# Shaping a helical minibinder against a DnaD domain-containing protein

The target is a DnaD domain-containing protein from Bacillaceae, or possibly one domain of it: MNLKNLSEEEKNLIYSADPFQMTQTILNSNLRGLEKISIESIKSMNLLPVEVVNVLLVYFYSEYAGQVYNRNDLKRLYHLWASAGIRTYEDALEMTERDIHSELGYRP

The starting design is an 89-residue minibinder: DYLSRREREEILRDSEEEKESIMREAYEYRRDMSPRAIRTIRRFRRAYREFVRYVREGSPRSEIERKLEKVIDLRFELARMIAEIRRRQ

This is the structural model for those sequences.
């Protein structure tokens, strides 16, 4: 799934999918227990609309594809977007053009 | 508020698999480990044991999640150190 060139079906999925369904689609696999716990934590925070959460999920997993990453950073990114007042699909898309490593504080 | 028995069994099984995987990698690269990496291994093992204890004792979900966060952070630190060692070879 490419956030810069989404089909209508992909856009519909972003607006409608449960975060578990979204994550399974992104990873093309069933979630295991630790991933389930992470996604359940995200769902329980209830600070962001589901379409913003789903954009965040696509962004996170695409930027870290094939890399060592910290699962806790998903929750940190969620809080960063919530604190920044990200409340719409369009706001979320704008955030995905940033460098994720800088957002999470890994760059000096 | 609390994990079900099934949820506890699943998280213990999955976390054990992830712990064994990273410990196997750590052993493979043990000869190249810095003192900081060795300390991270010890901290990871301690955090993992505490997490397991909290799950087995039926602690509230929020407390288990807090302990798991520490395990995940330490696992990431260790995985990053191992990846750096591997890159230099």
């Amino acid at each position: 799934m490419n956030l810069k060139n989404l089909s209508e079906e992909e856009k519909n999925l972003i607006y409608s999918a449960d975060p578990f369904q979204m994550t399974q689609t992104i990873l093309n696999s069933n979630l295991r227990g630790l991933e389930k716990i992470s996604i359940e934590s995200i769902k329980s925070m209830n600070l962001l609309p589901v379409e913003v959460v789903n954009v965040l999920l696509v962004y996170f997993y695409s930027e870290y594809a094939g890399q060592v990453y910290n699962r806790n950073d998903l929750k940190r990114l969620y809080h960063l977007w919530a604190s920044a007042g990200i409340r719409t699909y369009e706001d979320a898309l704008e955030m995905t053009e940033r460098d994720i490593h800088s957002e999470l504080g890994y760059r000096p | 508020d609390y994990l079900s028995r099934r949820e506890r069994e699943e998280i213990l099984r999955d976390s054990e698999e992830e712990k064994e995987s990273i410990m196997r990698e750590a052993y493979e690269y043990r000869r190249d480990m810095s003192p900081r990496a060795i300390r991270t291994i010890r901290r990871f093992r301690r955090a993992y044991r505490e997490f397991v204890r909290y799950v087995r004792e039926g602690s509230p979900r929020s407390e288990i999640e807090r302990k798991l966060e520490k395990v995940i952070d330490l696992r990431f630190e260790l995985a990053r150190m191992i990846a750096e060692i591997r890159r230099r070879q």

The site has two neighbouring patches. Binder helix 1 lies against target Arg32, Gly33, Leu34 and Ile37, with Ile11 supplying hydrophobic contact while Glu10, Asp14, Glu17 and Glu18 pair with the target's basic side chains. Binder helix 3 covers the target loop from Val68 to Asn70 and the helix that follows, using Glu69, Ile72, Asp73 and Phe76.

All structures and outcomes here are computed predictions, and real binding may differ. Each variant is made from, and compared with, the baseline, meaning the best design so far.

## Helix 1 and the patch around target Gly33

The first variant combines Asp14Glu in helix 1 with Phe76Tyr in helix 3, and ranks far higher than the start. Glu14, one methylene longer, gives up the salt bridge to target Arg32 but nestles against Arg32, Gly33 and Leu34, extending its hydrogen bonding from the backbone of Gly33 to that of Leu34. Tyr76 keeps the phenylalanine's loop contacts and also reaches target Tyr106. Either change could account for the gain, and both enter the baseline.

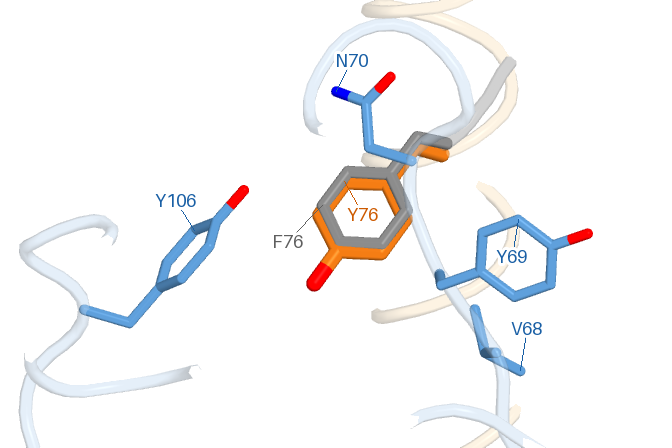
Phe76Tyr, with the old side chain gray, the new one orange, and target Val68, Tyr69, Asn70 and Tyr106 blue. In every panel, a dashed line is a polar contact in that particular model; the text follows the consensus of the predictions, so the two can differ.

With Glu14Asp and Ser59Arg, the design ranks lower. Asp14 touches only target Gly33 and loses the backbone hydrogen bonds. Binder position 59 sits in a loop with no lasting target contact before or after, so the shorter acid is the likelier cause.

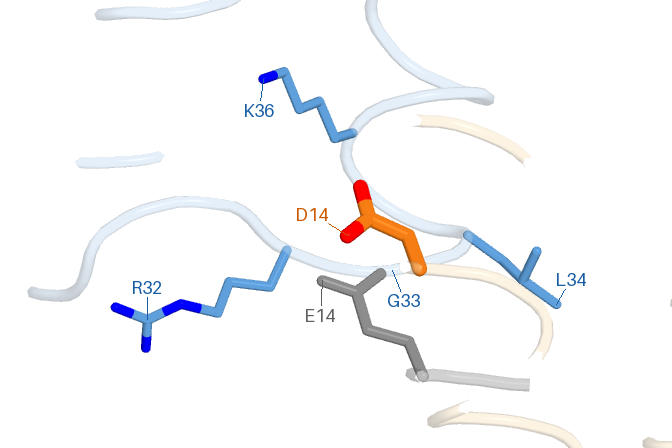
Glu14Asp beside target Arg32, Gly33, Leu34 and Lys36.

Glu14Asp, Glu18Gly, Glu65Asp and Tyr76Gly together rank far lower, and the binder cannot be placed reliably. In the baseline, Glu18 pairs with target Arg32 and Arg71, Glu65 rests on target Ile37, and Tyr76 covers the loop. Glycine removes side-chain contacts and tends to destabilize helices, and either effect may contribute.

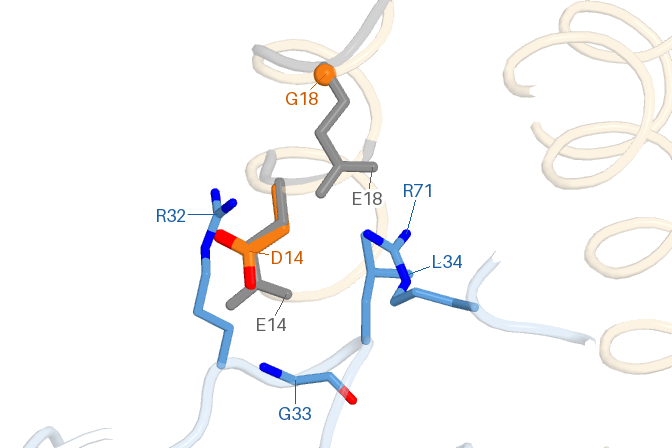
Glu14Asp and Glu18Gly overlaid on the baseline pose, with target Arg32, Gly33, Leu34 and Arg71.

A variant carrying Glu14Asp, Ser15Ala, Ile41Ala and Arg45Leu ranks lower. Asp14 forms a salt bridge with target Arg32 but lacks the hydrogen bond to the Leu34 backbone, and binder Ile11 also loses touch with Leu34. Position 15 only grazes the target either way, and the helix 2 positions 41 and 45 lie outside the interface. Reaching that backbone may matter more than pairing with the arginine.

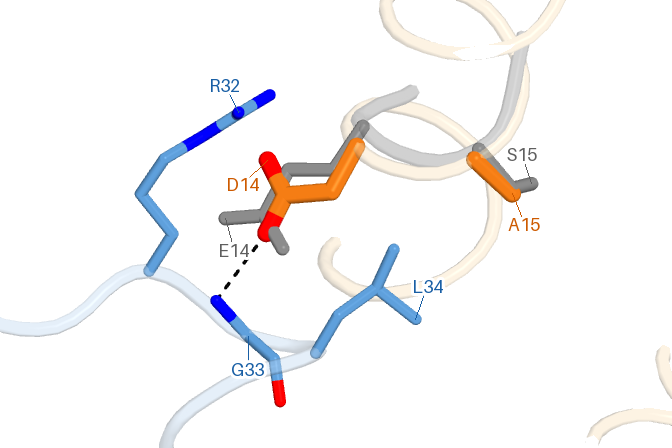
Glu14Asp and Ser15Ala near target Arg32, Gly33 and Leu34.

Glu10Asp, Ile11Tyr and Glu18Leu, all in helix 1, give a design that ranks far lower. The binder adopts a different pose: Asp10 pairs with target Arg71 instead of Lys36, Tyr11 lacks the contact with target Ile37, and Leu18 lies against target Glu40 and Ser41. The original residues probably help hold the helix in register.

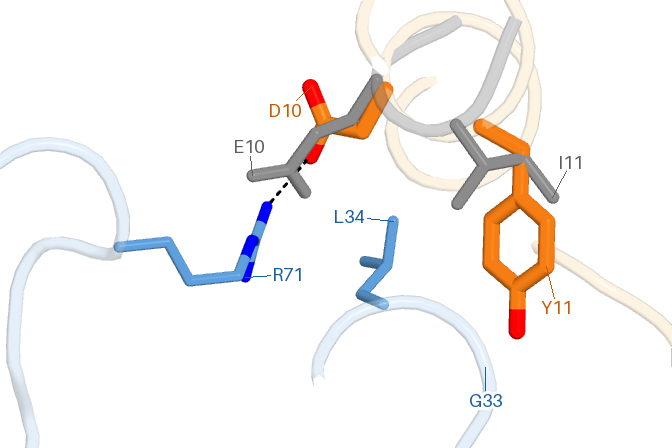
Ile11Tyr and Glu10Asp with target Gly33, Leu34 and Arg71, the old binder overlaid on the new pose.

## Helix 3 and the loop around target Val68

Changing helix 3 by Asp73Tyr, Tyr76Arg and Ala79Ile leaves the design ranked far lower, with no dependable pose. Baseline Asp73 hydrogen-bonds to target Asn70 and Asn72 and pairs with target Arg76. Removing that acid while putting a positive charge in place of the loop-covering ring plausibly suits this basic surface poorly.

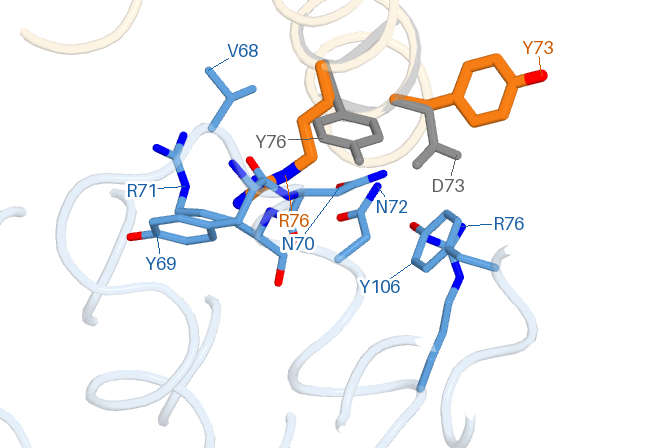
Tyr76Arg and Asp73Tyr overlaid on the baseline pose, with target Val68 through Asn72, Arg76 and Tyr106.

The combination of Glu18Ile, Glu65Leu, Glu69Leu and Arg80Leu ranks far lower. Its placement is uncertain, so only the old contacts offer clues. Hydrophobic side chains cannot replace the salt bridges from Glu18 to target Arg32 and Arg71, and losing several acids probably weakens the overall charge match.

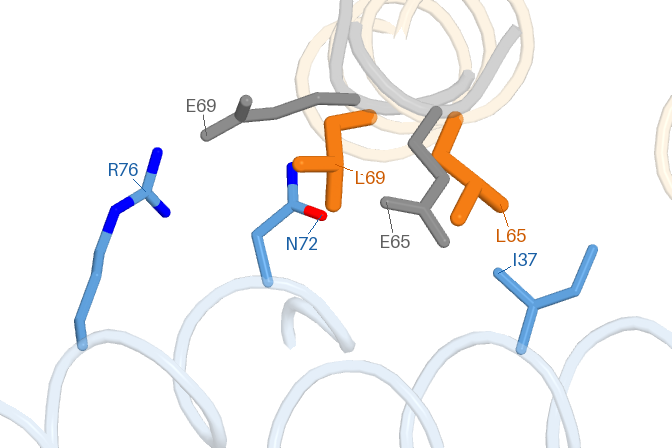
Glu69Leu and Glu65Leu set onto the baseline pose, near target Ile37, Asn72 and Arg76.

With Ile11Met, Ser15Asp, Glu18Lys and Tyr76Phe, the variant ranks far lower and has no well-defined binding mode. In the baseline pose, Lys18 would face target Arg32 and Arg71, making repulsion a reasonable suspect. Phe76 fits the loop in the starting design, so it seems unlikely to explain the lost pose alone.

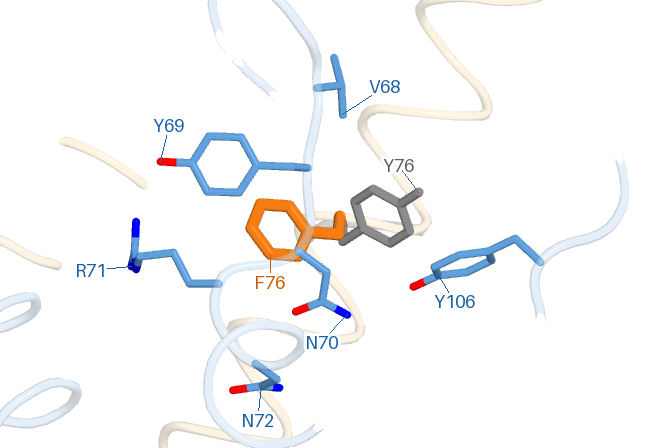
Tyr76Phe overlaid on the baseline pose, with target Val68 through Asn72 and Tyr106.

Phe44Tyr in helix 2, together with Ala83Gln and Glu84Asp in helix 3, ranks higher. Gln83 just brushes target Val68, which the alanine does not, while positions 44 and 84 stay out of the interface. These contacts do not really explain the gain. All three changes join the baseline.

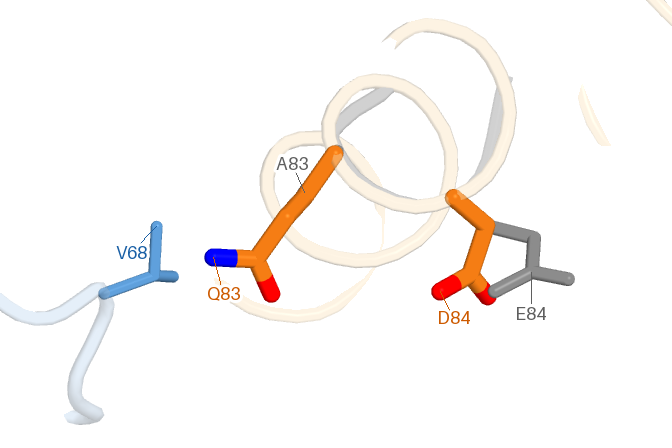
Ala83Gln and Glu84Asp shown with target Val68.

## The two helices around target Arg71 and Asn72

The pair Glu18Asn and Glu69Arg ranks far lower, and no clear pose emerges. In the baseline, Glu18 pairs with target Arg32 and Arg71, and Glu69 with target Arg76. Neutralizing one acid and reversing the other presumably costs attraction on both helices, and may set arginine against arginine.

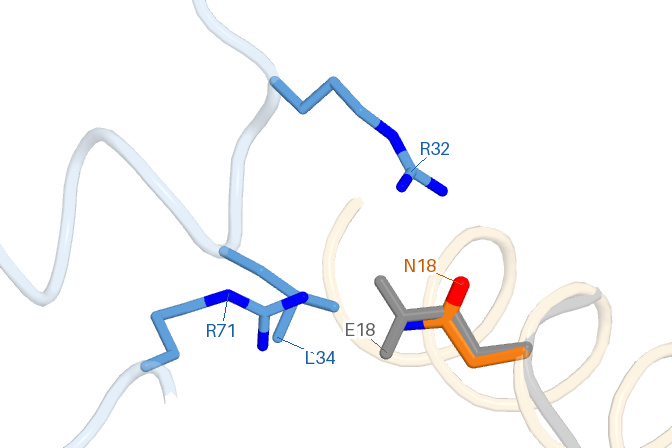
Glu18Asn placed on the baseline pose, beside target Arg32, Leu34 and Arg71.

Glu18Gln, Ile72Asn and Ala79Phe rank about level with the baseline and are not kept. Gln18 loses the salt bridges, but binder Glu14 picks up target Arg71 and binder Glu69 pairs with target Lys75. The new asparagine hydrogen-bonds to target Asn72, and Phe79 leans on target Val68. These gains may offset the loss, so a charge at position 18 is not indispensable.

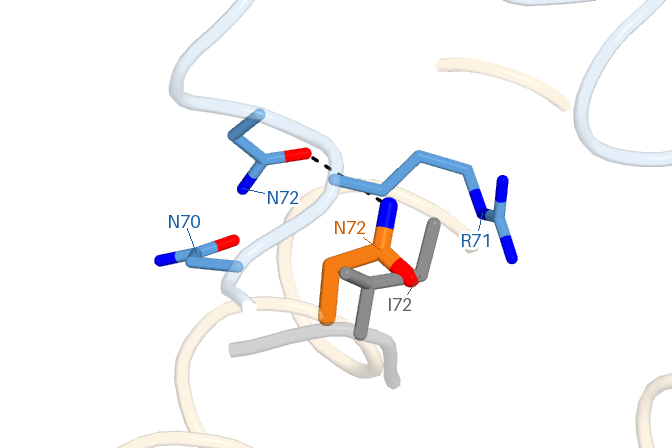
Ile72Asn facing target Asn70, Arg71 and Asn72.

When Glu14Arg accompanies Ile72Val, the design ranks far lower. Val72 preserves the isoleucine's contacts with target Arg71 and Asn72, which points toward position 14. Arg14 finds a salt bridge with target Glu35 but loses the backbone hydrogen bonds, while binder Glu10 and Glu18 part from target Lys36 and Arg32, respectively. A new ion pair apparently cannot repay that disruption.

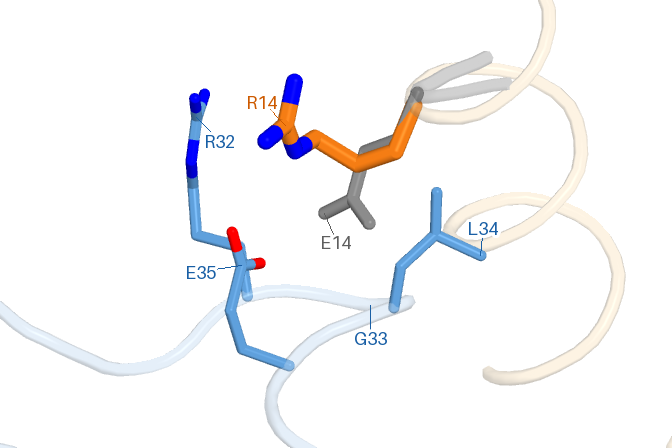
Glu14Arg beside target Arg32, Gly33, Leu34 and Glu35.

A variant with Ile11Leu, Glu69Arg and Tyr76Asp ranks far lower and cannot be positioned with confidence. It reshapes the side chain against target Gly33 and Leu34, reverses the charge facing target Arg76, and strips the ring from the loop contact. The separate costs cannot be told apart.

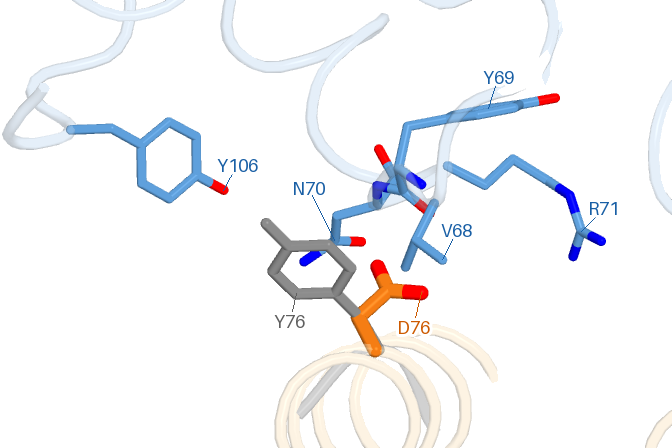
Tyr76Asp overlaid on the baseline pose, with target Val68 through Arg71 and Tyr106.

Ile72Ser and Arg80Lys leave the ranking essentially unchanged, and the baseline stands. Ser72 trades the isoleucine's packing for a hydrogen bond to target Arg71. Lys80 loses the arginine's contact with target Val68, while binder Leu68 gains target Ile37. Position 72 does not seem to need a hydrophobic side chain.

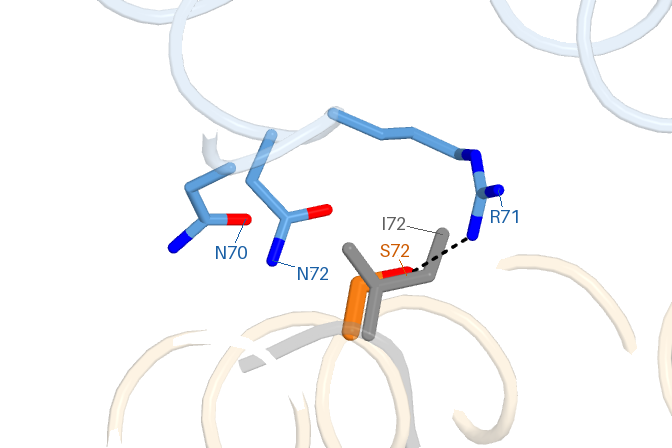
Ile72Ser next to target Asn70, Arg71 and Asn72.

## The centre of the interface and its edges

Together, Ile11Tyr, Glu14Lys, Glu65Ala and Tyr76His rank far lower, without a trustworthy pose. Lysine cannot accept backbone hydrogen bonds as Glu14 can, which is one likely cost. The other changes also alter side chains lying on target Leu34, Ile37 and the Val68 loop, so the blame may be shared.

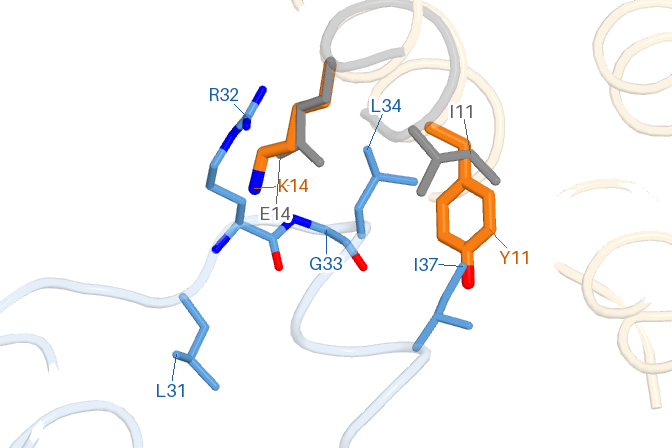
Glu14Lys and Ile11Tyr set onto the baseline pose, with target Leu31 through Leu34 and Ile37.

With Arg6Glu, Glu7Leu, Arg61Lys and Ile72Asp, the design ranks higher. Asp72 replaces hydrophobic packing with a salt bridge to target Arg71, and Leu7 gives helix 1 a new contact with target Gly33. Position 6 stays clear of the target, and Lys61 only skims target Glu40. The salt bridge and the leucine are both plausible contributors, though neither is tested alone. All four changes pass into the baseline.

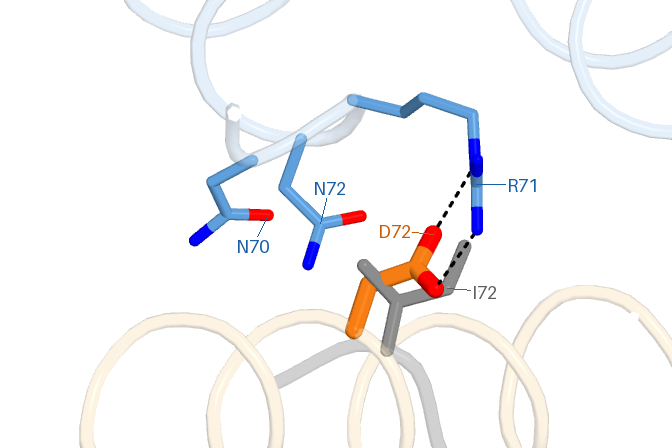
Ile72Asp facing target Asn70, Arg71 and Asn72.

Leu3Met, Ile11Tyr and Glu69Tyr produce a variant that ranks lower. Both tyrosines retain their predecessors' contacts, while Met3, in the binder's opening loop, loses a faint touch on target Ile37. Elsewhere, binder Leu7, Glu10 and Leu68 lose their links to target Gly33, Lys36 and Ile37, respectively. The bulkier ring at position 11 may nudge its neighbours away.

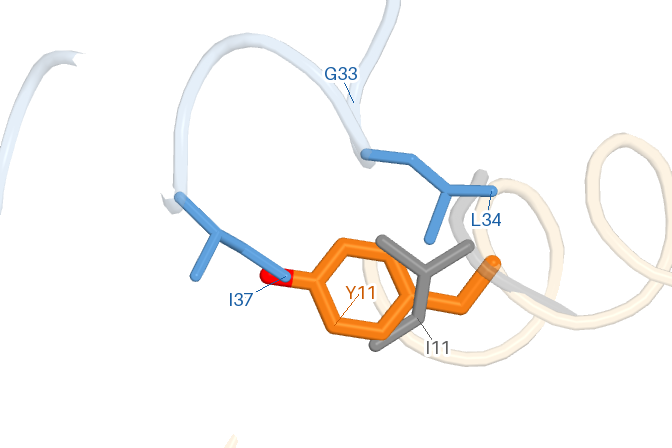
Ile11Tyr against target Gly33, Leu34 and Ile37.

The set Glu10Tyr, Glu18Asp, Asp72Trp and Tyr76Leu ranks far lower, and its position on the target is unresolved. It removes the acids paired with target Lys36 and Arg71 at positions 10 and 72, shortens Glu18, and takes the ring off the loop. Both patches probably suffer at once.

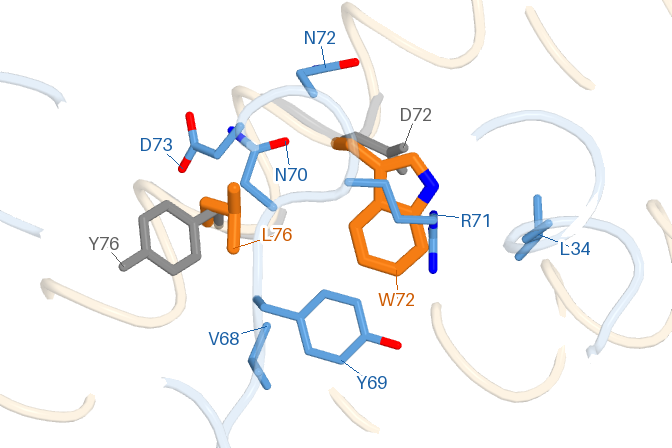
Tyr76Leu and Asp72Trp overlaid on the baseline pose, with target Leu34 and Val68 through Asp73.

After Arg75Lys and Arg80Val in helix 3, the design ranks about the same, and neither change is kept. Lys75 avoids the arginine's close approach to the like-charged target Arg71. Val80, however, gives up contact with target Tyr106 and a hydrogen bond to the target Arg107 backbone. The relief and the loss may cancel.

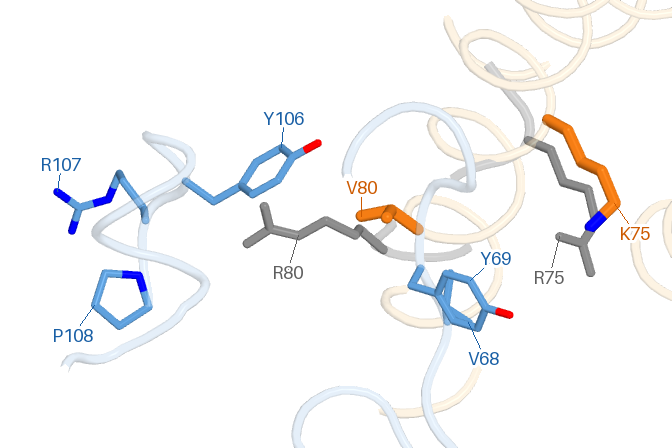
Arg80Val and Arg75Lys with target Val68, Tyr69, Tyr106, Arg107 and Pro108.

## The whole interface

The best design overall carries Arg6Glu, Glu7Leu, Asp14Glu, Phe44Tyr, Arg61Lys, Ile72Asp, Phe76Tyr, Ala83Gln and Glu84Asp. It ranks far higher than the start, and its interface is predicted with confidence.

Its sequence is: DYLSRELREEILRESEEEKESIMREAYEYRRDMSPRAIRTIRRYRRAYREFVRYVREGSPKSEIERKLEKVDDLRYELARMIQDIRRRQ

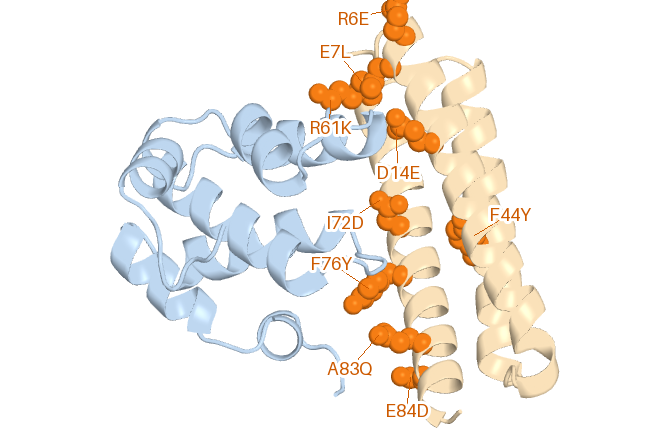
The final complex, with the target pale blue, the binder pale orange, and side chains that differ from the start as orange spheres.

The predictions favor an acidic binder face with well-fitted hydrophobic contacts. On helix 1, the clearest preference is glutamate at position 14, long enough to hydrogen-bond to the backbone of target Gly33 and Leu34. Around it, Ile11 and Leu7 supply packing, Glu10 pairs with target Lys36, and Glu18 with target Arg32 and Arg71, although glutamine at 18 is tolerated in one combination.

On helix 3, they favor tyrosine at position 76, spanning the target's Val68 loop and Tyr106, with Glu69 and Asp73 retained beside target Asn72. Binder position 72 accepts small polar side chains, and the best design has aspartate there, facing target Arg71. Positions 75 and 80 appear more forgiving.

The predictions disfavor shortening Glu14, placing positive charge at 14, 18 or 69, putting tyrosine at 11, and giving up the aromatic ring at 76. Because every variant carries several changes, these preferences are inferences from recurring patterns, and any effect on affinity remains a prediction.